Q: The target is a YbgC/FadM family acyl-CoA thioesterase from Chitinophagaceae: MYTHSTQIRIHYALTDQMGVVYYGNYAQFFEIARTEAIRQLGFTYKELEAMGVMMPVSDMHIHYRKPIRYDELITVSVTVKEWPIGKKITFHGEIHNEAGERCTMSDITLYFVDAKTMRPIQMPDALVTVLQPFFENAD

The starting design is a 90-residue minibinder: MLKVKVKETKDAIIIKIRKKNGEFIDINIEPYAFAGLYQRPNGEADSYDPGPESREFHKDNPEWFREKLIERLEIFKKILKEVEKRDEES

Backbone model:
């Protein structure tokens, strides 16, 4: 499996009057982490688009267990647990607070899409090459 | 006691289920998108949302939406059963 983690400082703009992060802001945290995870494999979304590939989000499932508050330094992790099957990839996310407690979990699915036709395609070979070593013994 | 409201618009079926203890279920079903939110009395929650472009992709790939819709309906069926069974007060 492939895992990447990113830290984010929670600013007041992301919170309600009680300093608690709004539900609607969590997708952004996982997007930041997912973008960095792909960058660490050697690609930006801009480079993938230049190769004719887009990766729109199709589906988000987020579990909110502990609130996240203003000024916390959170760790956002995303994992590709299973080899992508078909024309989509799922990132399994977790958010941990400074105490190491798991506050939030997610399953976020993206399609691989041809940028010209907007039709689903298989994962591009360049991404297969860099991702496959993390799954050589895939069950 | 569950308070249930069902609203049908041009574009969606909206289901809102409420209990006095603050527990709730919100479901919004569109032709190619499902959104759901369940909140427990203690403030824990689970959301199931479409991506911003999912409606168009699911329209072109309805088998993918059908899979997700079935999965989501089964999840919320289980949630509703637990909400109905649970002792509201403790």
């Amino acid at each position: 499996m492939y895992t990447h983690s990113t830290q984010i400082r929670i600013h007041y703009a992301l919170t309600d009057q009680m300093g608690v992060v709004y539900y609607g802001n969590y997708a952004q945290f996982f997007e930041i982490a997912r973008t960095e995870a792909i960058r660490q494999l050697g690609f930006t979304y801009k480079e993938l688009e230049a190769m004719g590939v887009m990766m729109p989000v199709s589906d988000m499932h987020i579990h909110y267990r502990k609130p996240i508050r203003y000024d916390e330094l959170i760790t956002v992790s995303v994992t590709v647990k299973e080899w992508p099957i078909g024309k989509k990839i799922t990132f399994h996310g977790e958010i941990h607070n400074e105490a190491g407690e798991r506050c939030t979990m997610s399953d976020i699915t993206l399609y691989f899409v041809d940028a010209k036709t907007m039709r689903p395609i298989q994962m591009p070979d360049a991404l297969v090459t860099v991702l496959q070593p993390f799954f050589e013994n895939a069950d | 006691m569950l308070k249930v409201k069902v609203k049908e618009t041009k574009d969606a079926i909206i289901i809102k289920i409420r209990k006095k203890n603050g527990e709730f279920i919100d479901i919004n079903i569109e032709p190619y998108a499902f959104a759901g939110l369940y909140q427990r009395p203690n403030g824990e929650a689970d959301s199931y949302d479409p991506g911003p472009e999912s409606r168009e992709f699911h329209k072109d790939n309805p088998e993918w939406f059908r899979e997700k819709l079935i999965e989501r309906l089964e999840i919320f069926k289980k949630i509703l059963k637990e909400v109905e069974k649970r002792d509201e007060e403790s």

How does it sit?

A: All structures and binding outcomes here come from computation, not measurement. The binder's fifth strand pairs with the target's backbone at M60, I62 and Y64. Its first helix rests F57 against target P56, Y111 and V113, while its second offers K68 and R72 to target D59.

Q: What does P50Y+D60S do to the binder? Loop residue P50 grazes target S58 and M60, and D60 in the first helix has no lasting contact.

A: This candidate ranks better, so both changes carry forward. S60 packs against target M118, and binder N61 gains a hydrogen bond to that residue's backbone, while Y50 only brushes target S58. Removing a charge beside methionine may help, though neither change is tested alone.

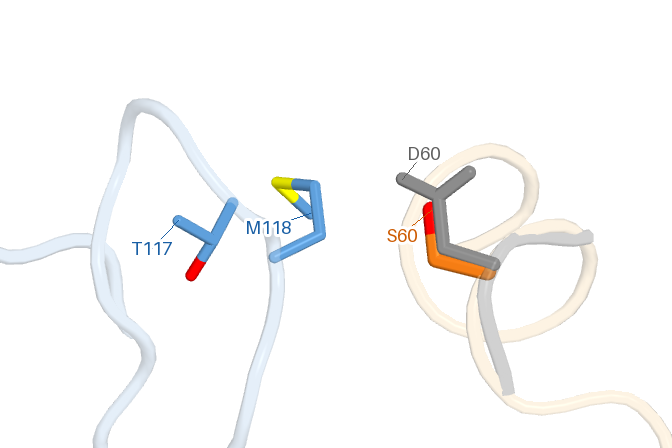
D60S near target T117 and M118, with the old binder overlaid on the new pose: old side chain gray, new orange, target residues blue. Only one of the repeated predictions is pictured each time, with dashes for its possible hydrogen bonds; a bond that most other predictions lack is treated as absent in the text.

Q: What about A45Y+K68A? On the pairing strand, A45 lies against target Y23 and Y64, and K68 forms a salt bridge with target D59.

A: It ranks worse than the best design so far. Y45 keeps both tyrosine contacts but loses a backbone hydrogen bond to target R65, and A68 no longer reaches the target. The missing charge pair is a plausible cost.

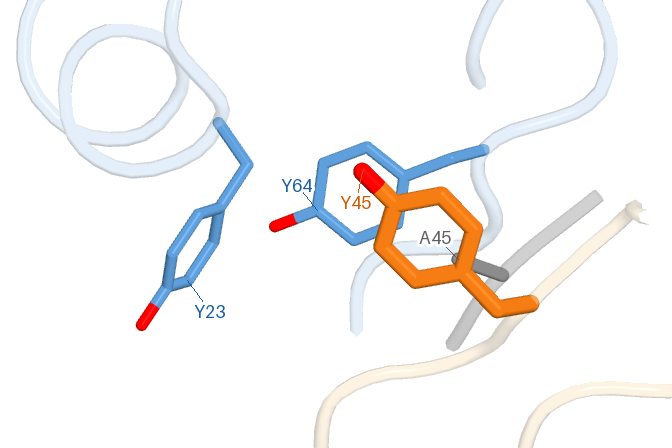
A45Y beside target Y23 and Y64.

Q: And F57I+W64S? F57 touches target P56, Y111, V113 and P120. W64, in the second helix, meets target S58 and Y111, hydrogen bonding to the latter.

A: Predicted binding is far worse. I57 loses target P120, and S64 scarcely reaches target Y111. Shrinking both side chains probably leaves this hydrophobic patch poorly covered.

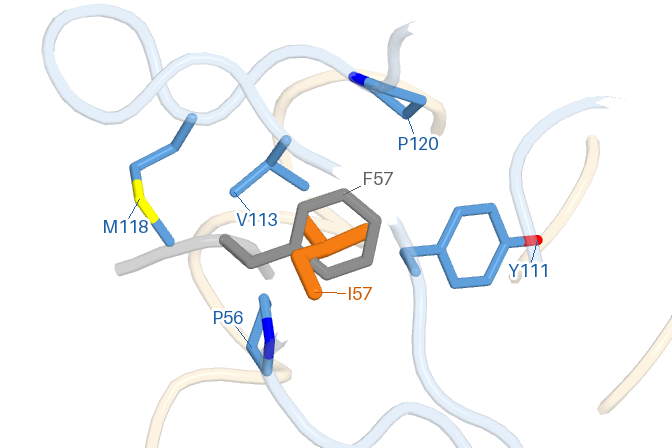
F57I among target P56, Y111, V113, M118 and P120.

Q: How does Q39L+S47A+Y48R fare? These strand residues hydrogen bond to target Y23, Y64 and H61, respectively.

A: It ranks far worse. No reliable pose emerges, so the new contacts are unknown. Leucine and alanine cannot make side-chain hydrogen bonds, which may contribute.

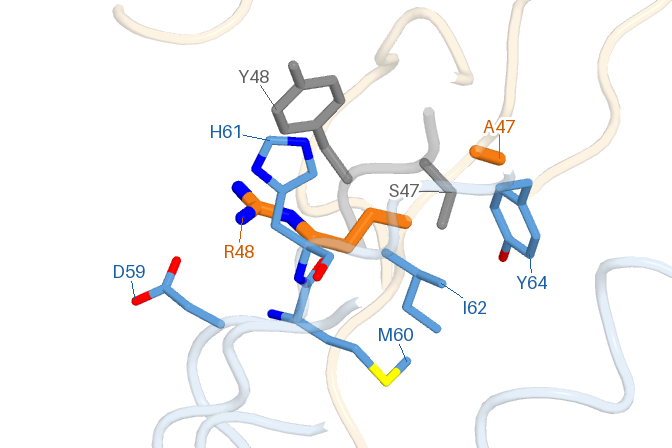
S47A and Y48R placed on the earlier pose, with target D59, M60, H61, I62 and Y64.

Q: What happens with E56S+N61I? E56 in the first helix skims target M118, and loop residue N61 bonds to that methionine's backbone.

A: The candidate is predicted to bind far worse. Neither replacement holds a contact, and the binder shifts, losing hydrogen bonds to target H61 and V57. The asparagine amide may help anchor the pose.

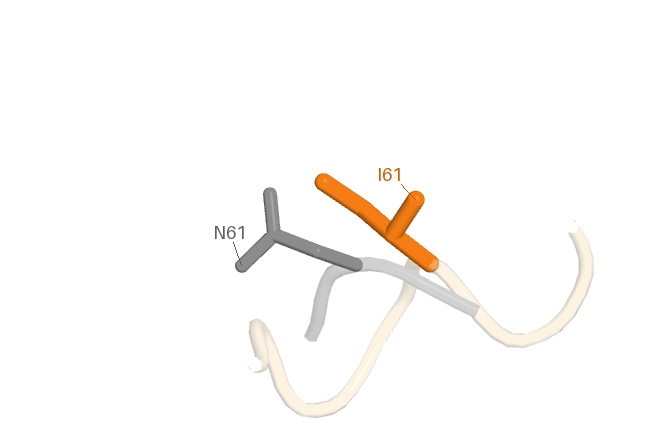
N61I with the old binder overlaid on the new pose and no target residue near enough to draw.

Q: And Y48A+K68T? Y48 packs against and hydrogen bonds to target H61, while K68 pairs with target D59.

A: This ranks far worse, with no dependable placement. Losing both a ring and a positive charge likely weakens the hold on the target strand.

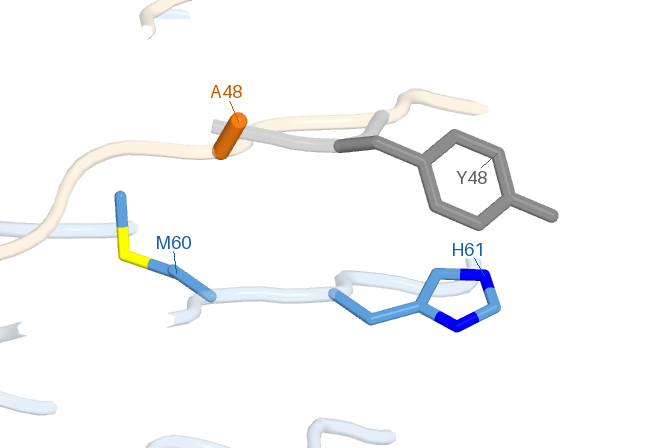
Y48A set on the earlier pose beside target M60 and H61.

Q: What of F24L+Y48H+F57L? F24, on the third strand, brushes target Y23. Y48 meets target H61, and F57 covers the patch around target Y111.

A: It too ranks far worse. L24 has no stable contact, H48 touches target H61 without the hydrogen bond, and L57 packs only against target S58 and Y111. The smaller side chains seem to lack the necessary reach.

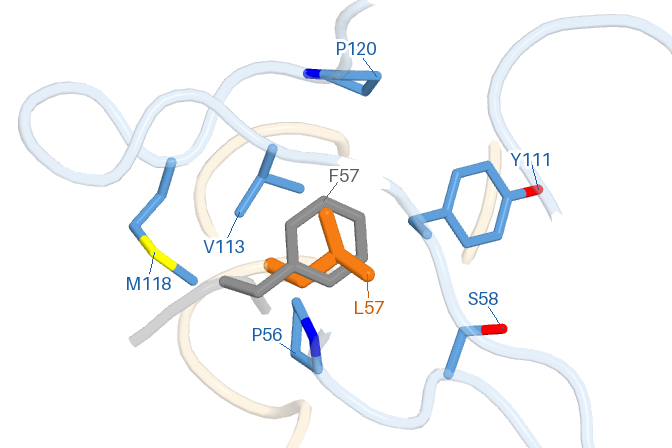
F57L with target P56, S58, Y111, V113, M118 and P120.

Q: How about S60A+R72G? S60 rests on target M118, and R72 forms a salt bridge with target D59.

A: Binding is predicted to be far worse, and the pose is uncertain. Glycine removes the charge and may loosen the second helix, a likelier cause than the modest change to alanine.

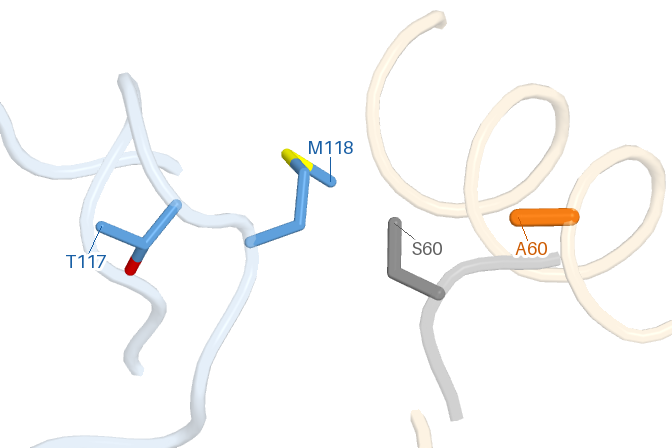
S60A overlaid on the earlier pose near target T117 and M118.

Q: And A45I+D49G+E53S? A45 touches target Y23 and Y64, strand residue D49 lies against target M60, and helix residue E53 grazes target V57.

A: The combination ranks far worse. I45 preserves its contacts, and S53 just reaches target P56. G49 keeps the backbone bond to target M60 but loses the packing, and binder Y48 loses its hydrogen bond. Glycine may make the pairing strand too flexible.

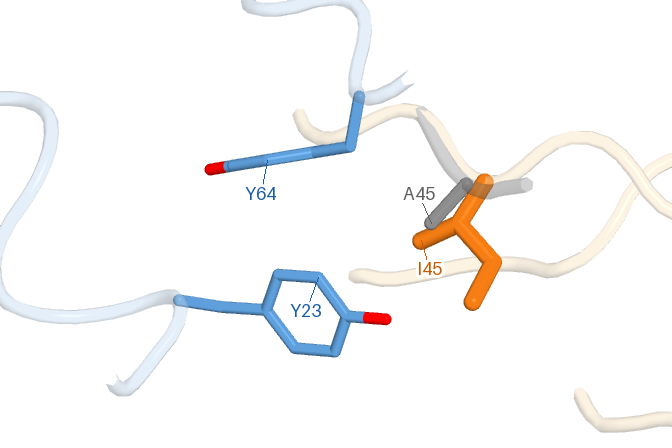
A45I next to target Y23 and Y64.

Q: What does G43E+Y48F+R72E do? G43 on the fifth strand lightly touches target Y23, Y48 bonds to target H61, and R72 pairs with target D59.

A: It is predicted to bind far worse, without a trustworthy pose. Phenylalanine lacks tyrosine's hydroxyl, and glutamate could repel target D59, but the separate effects are unresolved.

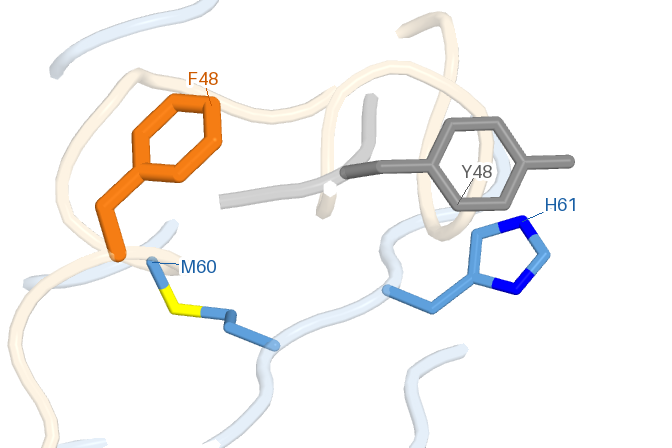
Y48F placed on the earlier pose with target M60 and H61.

Q: And L37I+S60A? L37 on the fourth strand packs against target Y23, and S60 against target M118.

A: This ranks better and becomes the best design so far. Both residues keep their partners, so the contacts don't explain the gain. Alanine may suit the helix and the nonpolar methionine. The result also points to R72G as the problem in S60A+R72G.

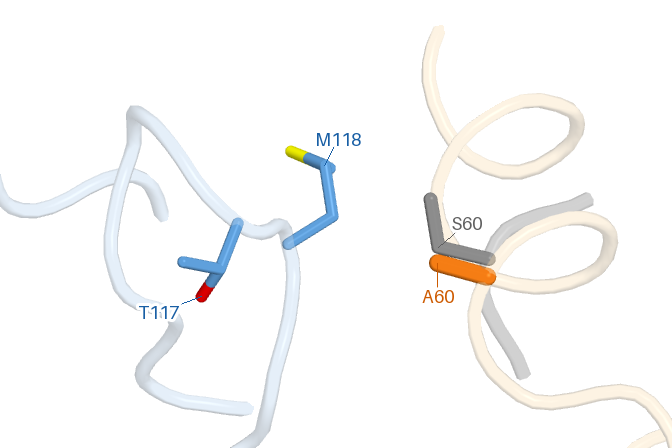
S60A beside target T117 and M118.

Q: How does F57W+R72E compare? F57 still sits on target P56, Y111, V113 and P120, and R72 still pairs with target D59.

A: It ranks worse. W57 adds packing and a hydrogen bond at target M118. E72 gives up the salt bridge and bonds to target H61, which loses its bonds to binder D46 and Y48. The charge reversal may outweigh anything the larger ring adds.

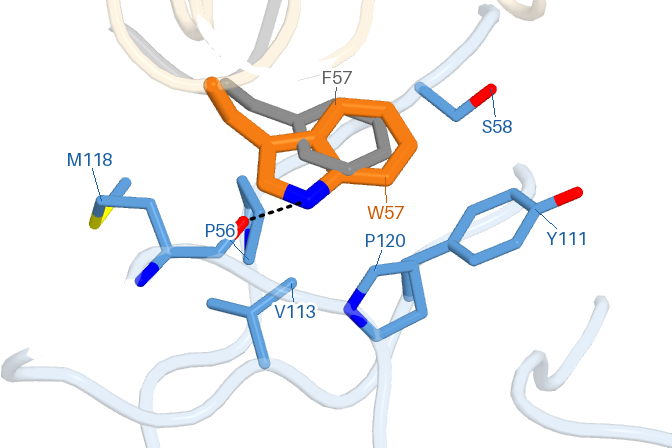
F57W among target P56, S58, Y111, V113, M118 and P120.

Q: What about Q39Y+E56N? Q39 hydrogen bonds to target Y23, and E56 skims target M118.

A: Predicted binding is worse. N56 settles against target M118, but Y39 finds no steady partner, and hydrogen bonds to target H61 disappear. Glutamine's flexible amide probably fits here more easily than a rigid ring.

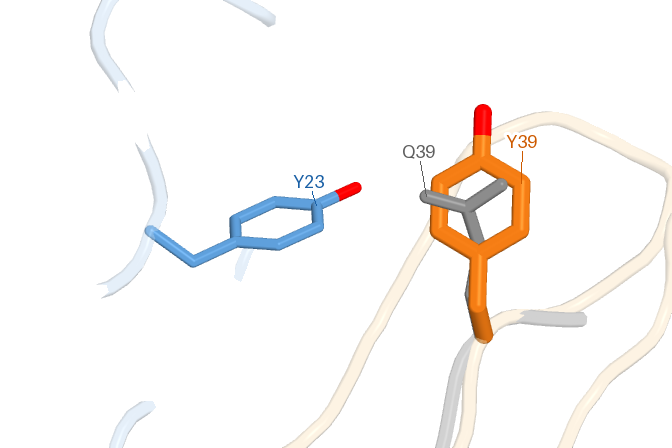
Q39Y near target Y23.

Q: And E44L+G51S? Strand residue E44 forms a salt bridge with target R65, and loop residue G51 bonds backbone to backbone with target V57.

A: This candidate ranks far worse and cannot be placed reliably. Leucine cannot pair with arginine's charge, and serine may restrict a loop shape that glycine allows.

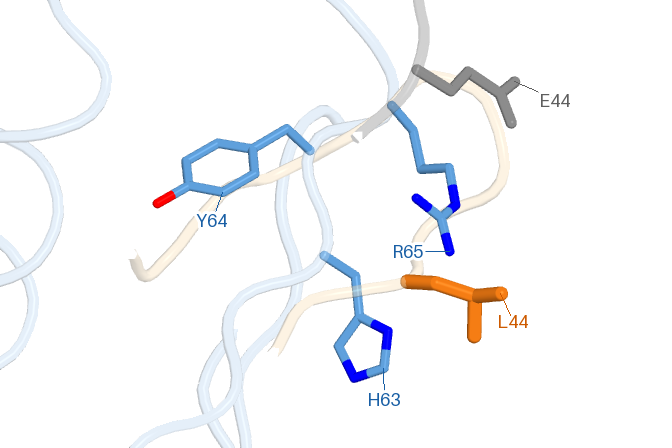
E44L set on the earlier pose with target H63, Y64 and R65.

Q: What comes of A45F+S54W+K68L? A45 meets target Y23 and Y64, S54 in the first helix bonds to target V57's backbone, and K68 pairs with target D59.

A: It is predicted to bind far worse, again with no clear pose. Large rings may crowd sites that held small residues, while leucine removes a charge partner for target D59.

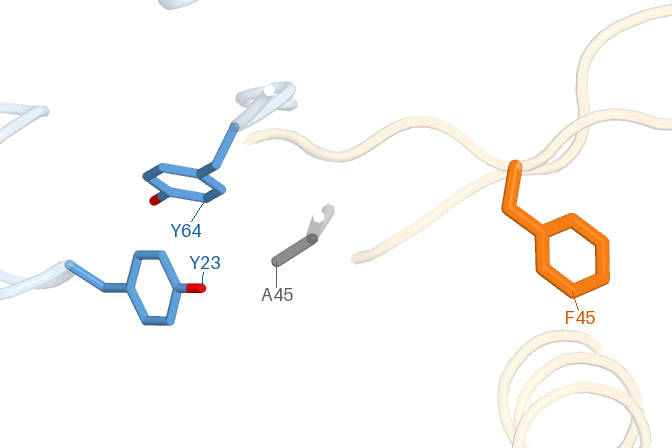
A45F overlaid on the earlier pose beside target Y23 and Y64.

Q: How about K19A+I37L+W64I? K19 on the second strand has no lasting contact, I37 touches target Y23, and W64 contacts target S58 and Y111.

A: It ranks better, and all three changes are kept. A19 remains out of contact, L37 keeps target Y23, and I64 packs against target Y111 without a hydrogen bond. Binder E53 now meets target M54, and binder N61 replaces F57 against target P120. A smaller hydrophobic residue at 64 may let its neighbors settle, though no change is isolated.

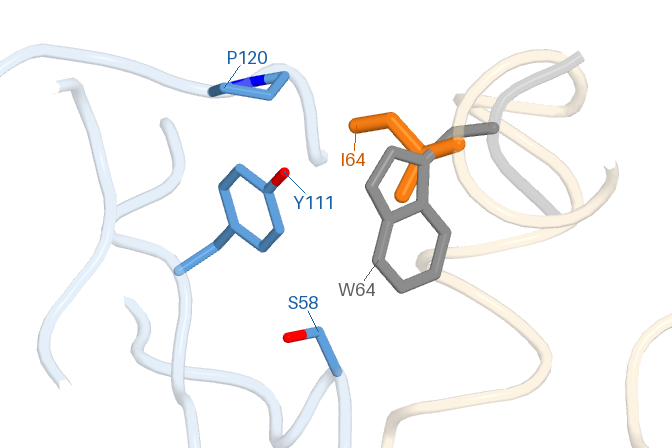
W64I with target S58, Y111 and P120.

Q: And S47A+S54D? S47 hydrogen bonds to target Y64, and S54 to the backbone of target V57.

A: The pair ranks worse. A47 retains its backbone pairing and packing, and D54 rests against target V57, but both serine hydrogen bonds vanish. That loss is the likely cost, since neither new side chain can donate one as a hydroxyl does.

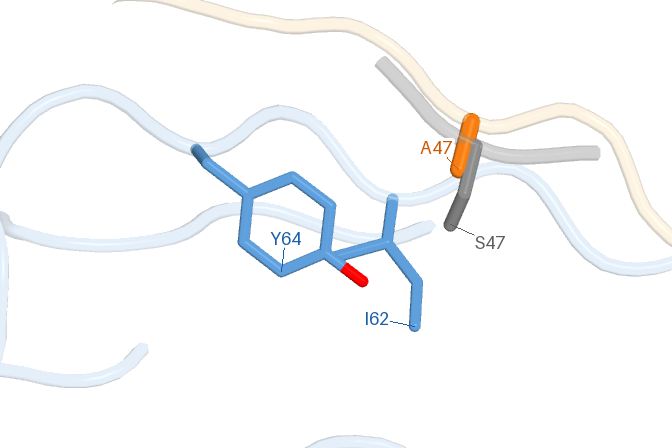
S47A beside target I62 and Y64.

Q: Which design is best overall?

A: The one carrying K19A+P50Y+D60A+W64I relative to the start. It ranks far better than the starting design, with a confidently predicted interface.

Its sequence is: MLKVKVKETKDAIIIKIRAKNGEFIDINIEPYAFAGLYQRPNGEADSYDYGPESREFHKANPEIFREKLIERLEIFKKILKEVEKRDEES

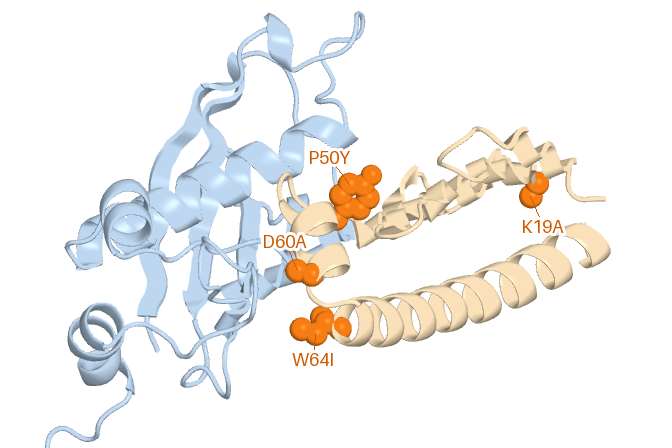
The whole final complex, target pale blue and binder pale orange, with side chains that differ from the start as orange spheres.

Q: What does this target want from a binder?

A: The predictions favor a binder strand paired with target M60, I62 and Y64, supported by hydrogen bonds from binder Q39, S47, Y48 and S54. They also favor complementary charges: acidic binder residues at 44 and 46 facing target R65, and basic ones at 68 and 72 facing target D59. The hydrophobic surface around target Y111 and M118 suits phenylalanine at binder position 57, a small uncharged residue at 60 and a hydrophobic one at 64, with N61 bonding to the target backbone.

Because the changes come in groups, individual roles remain inferences. Still, the predictions argue against stripping those hydrogen bonds or salt bridges, putting bulk at binder positions 45 or 54, shrinking F57, or introducing glycine into the pairing strand or second helix.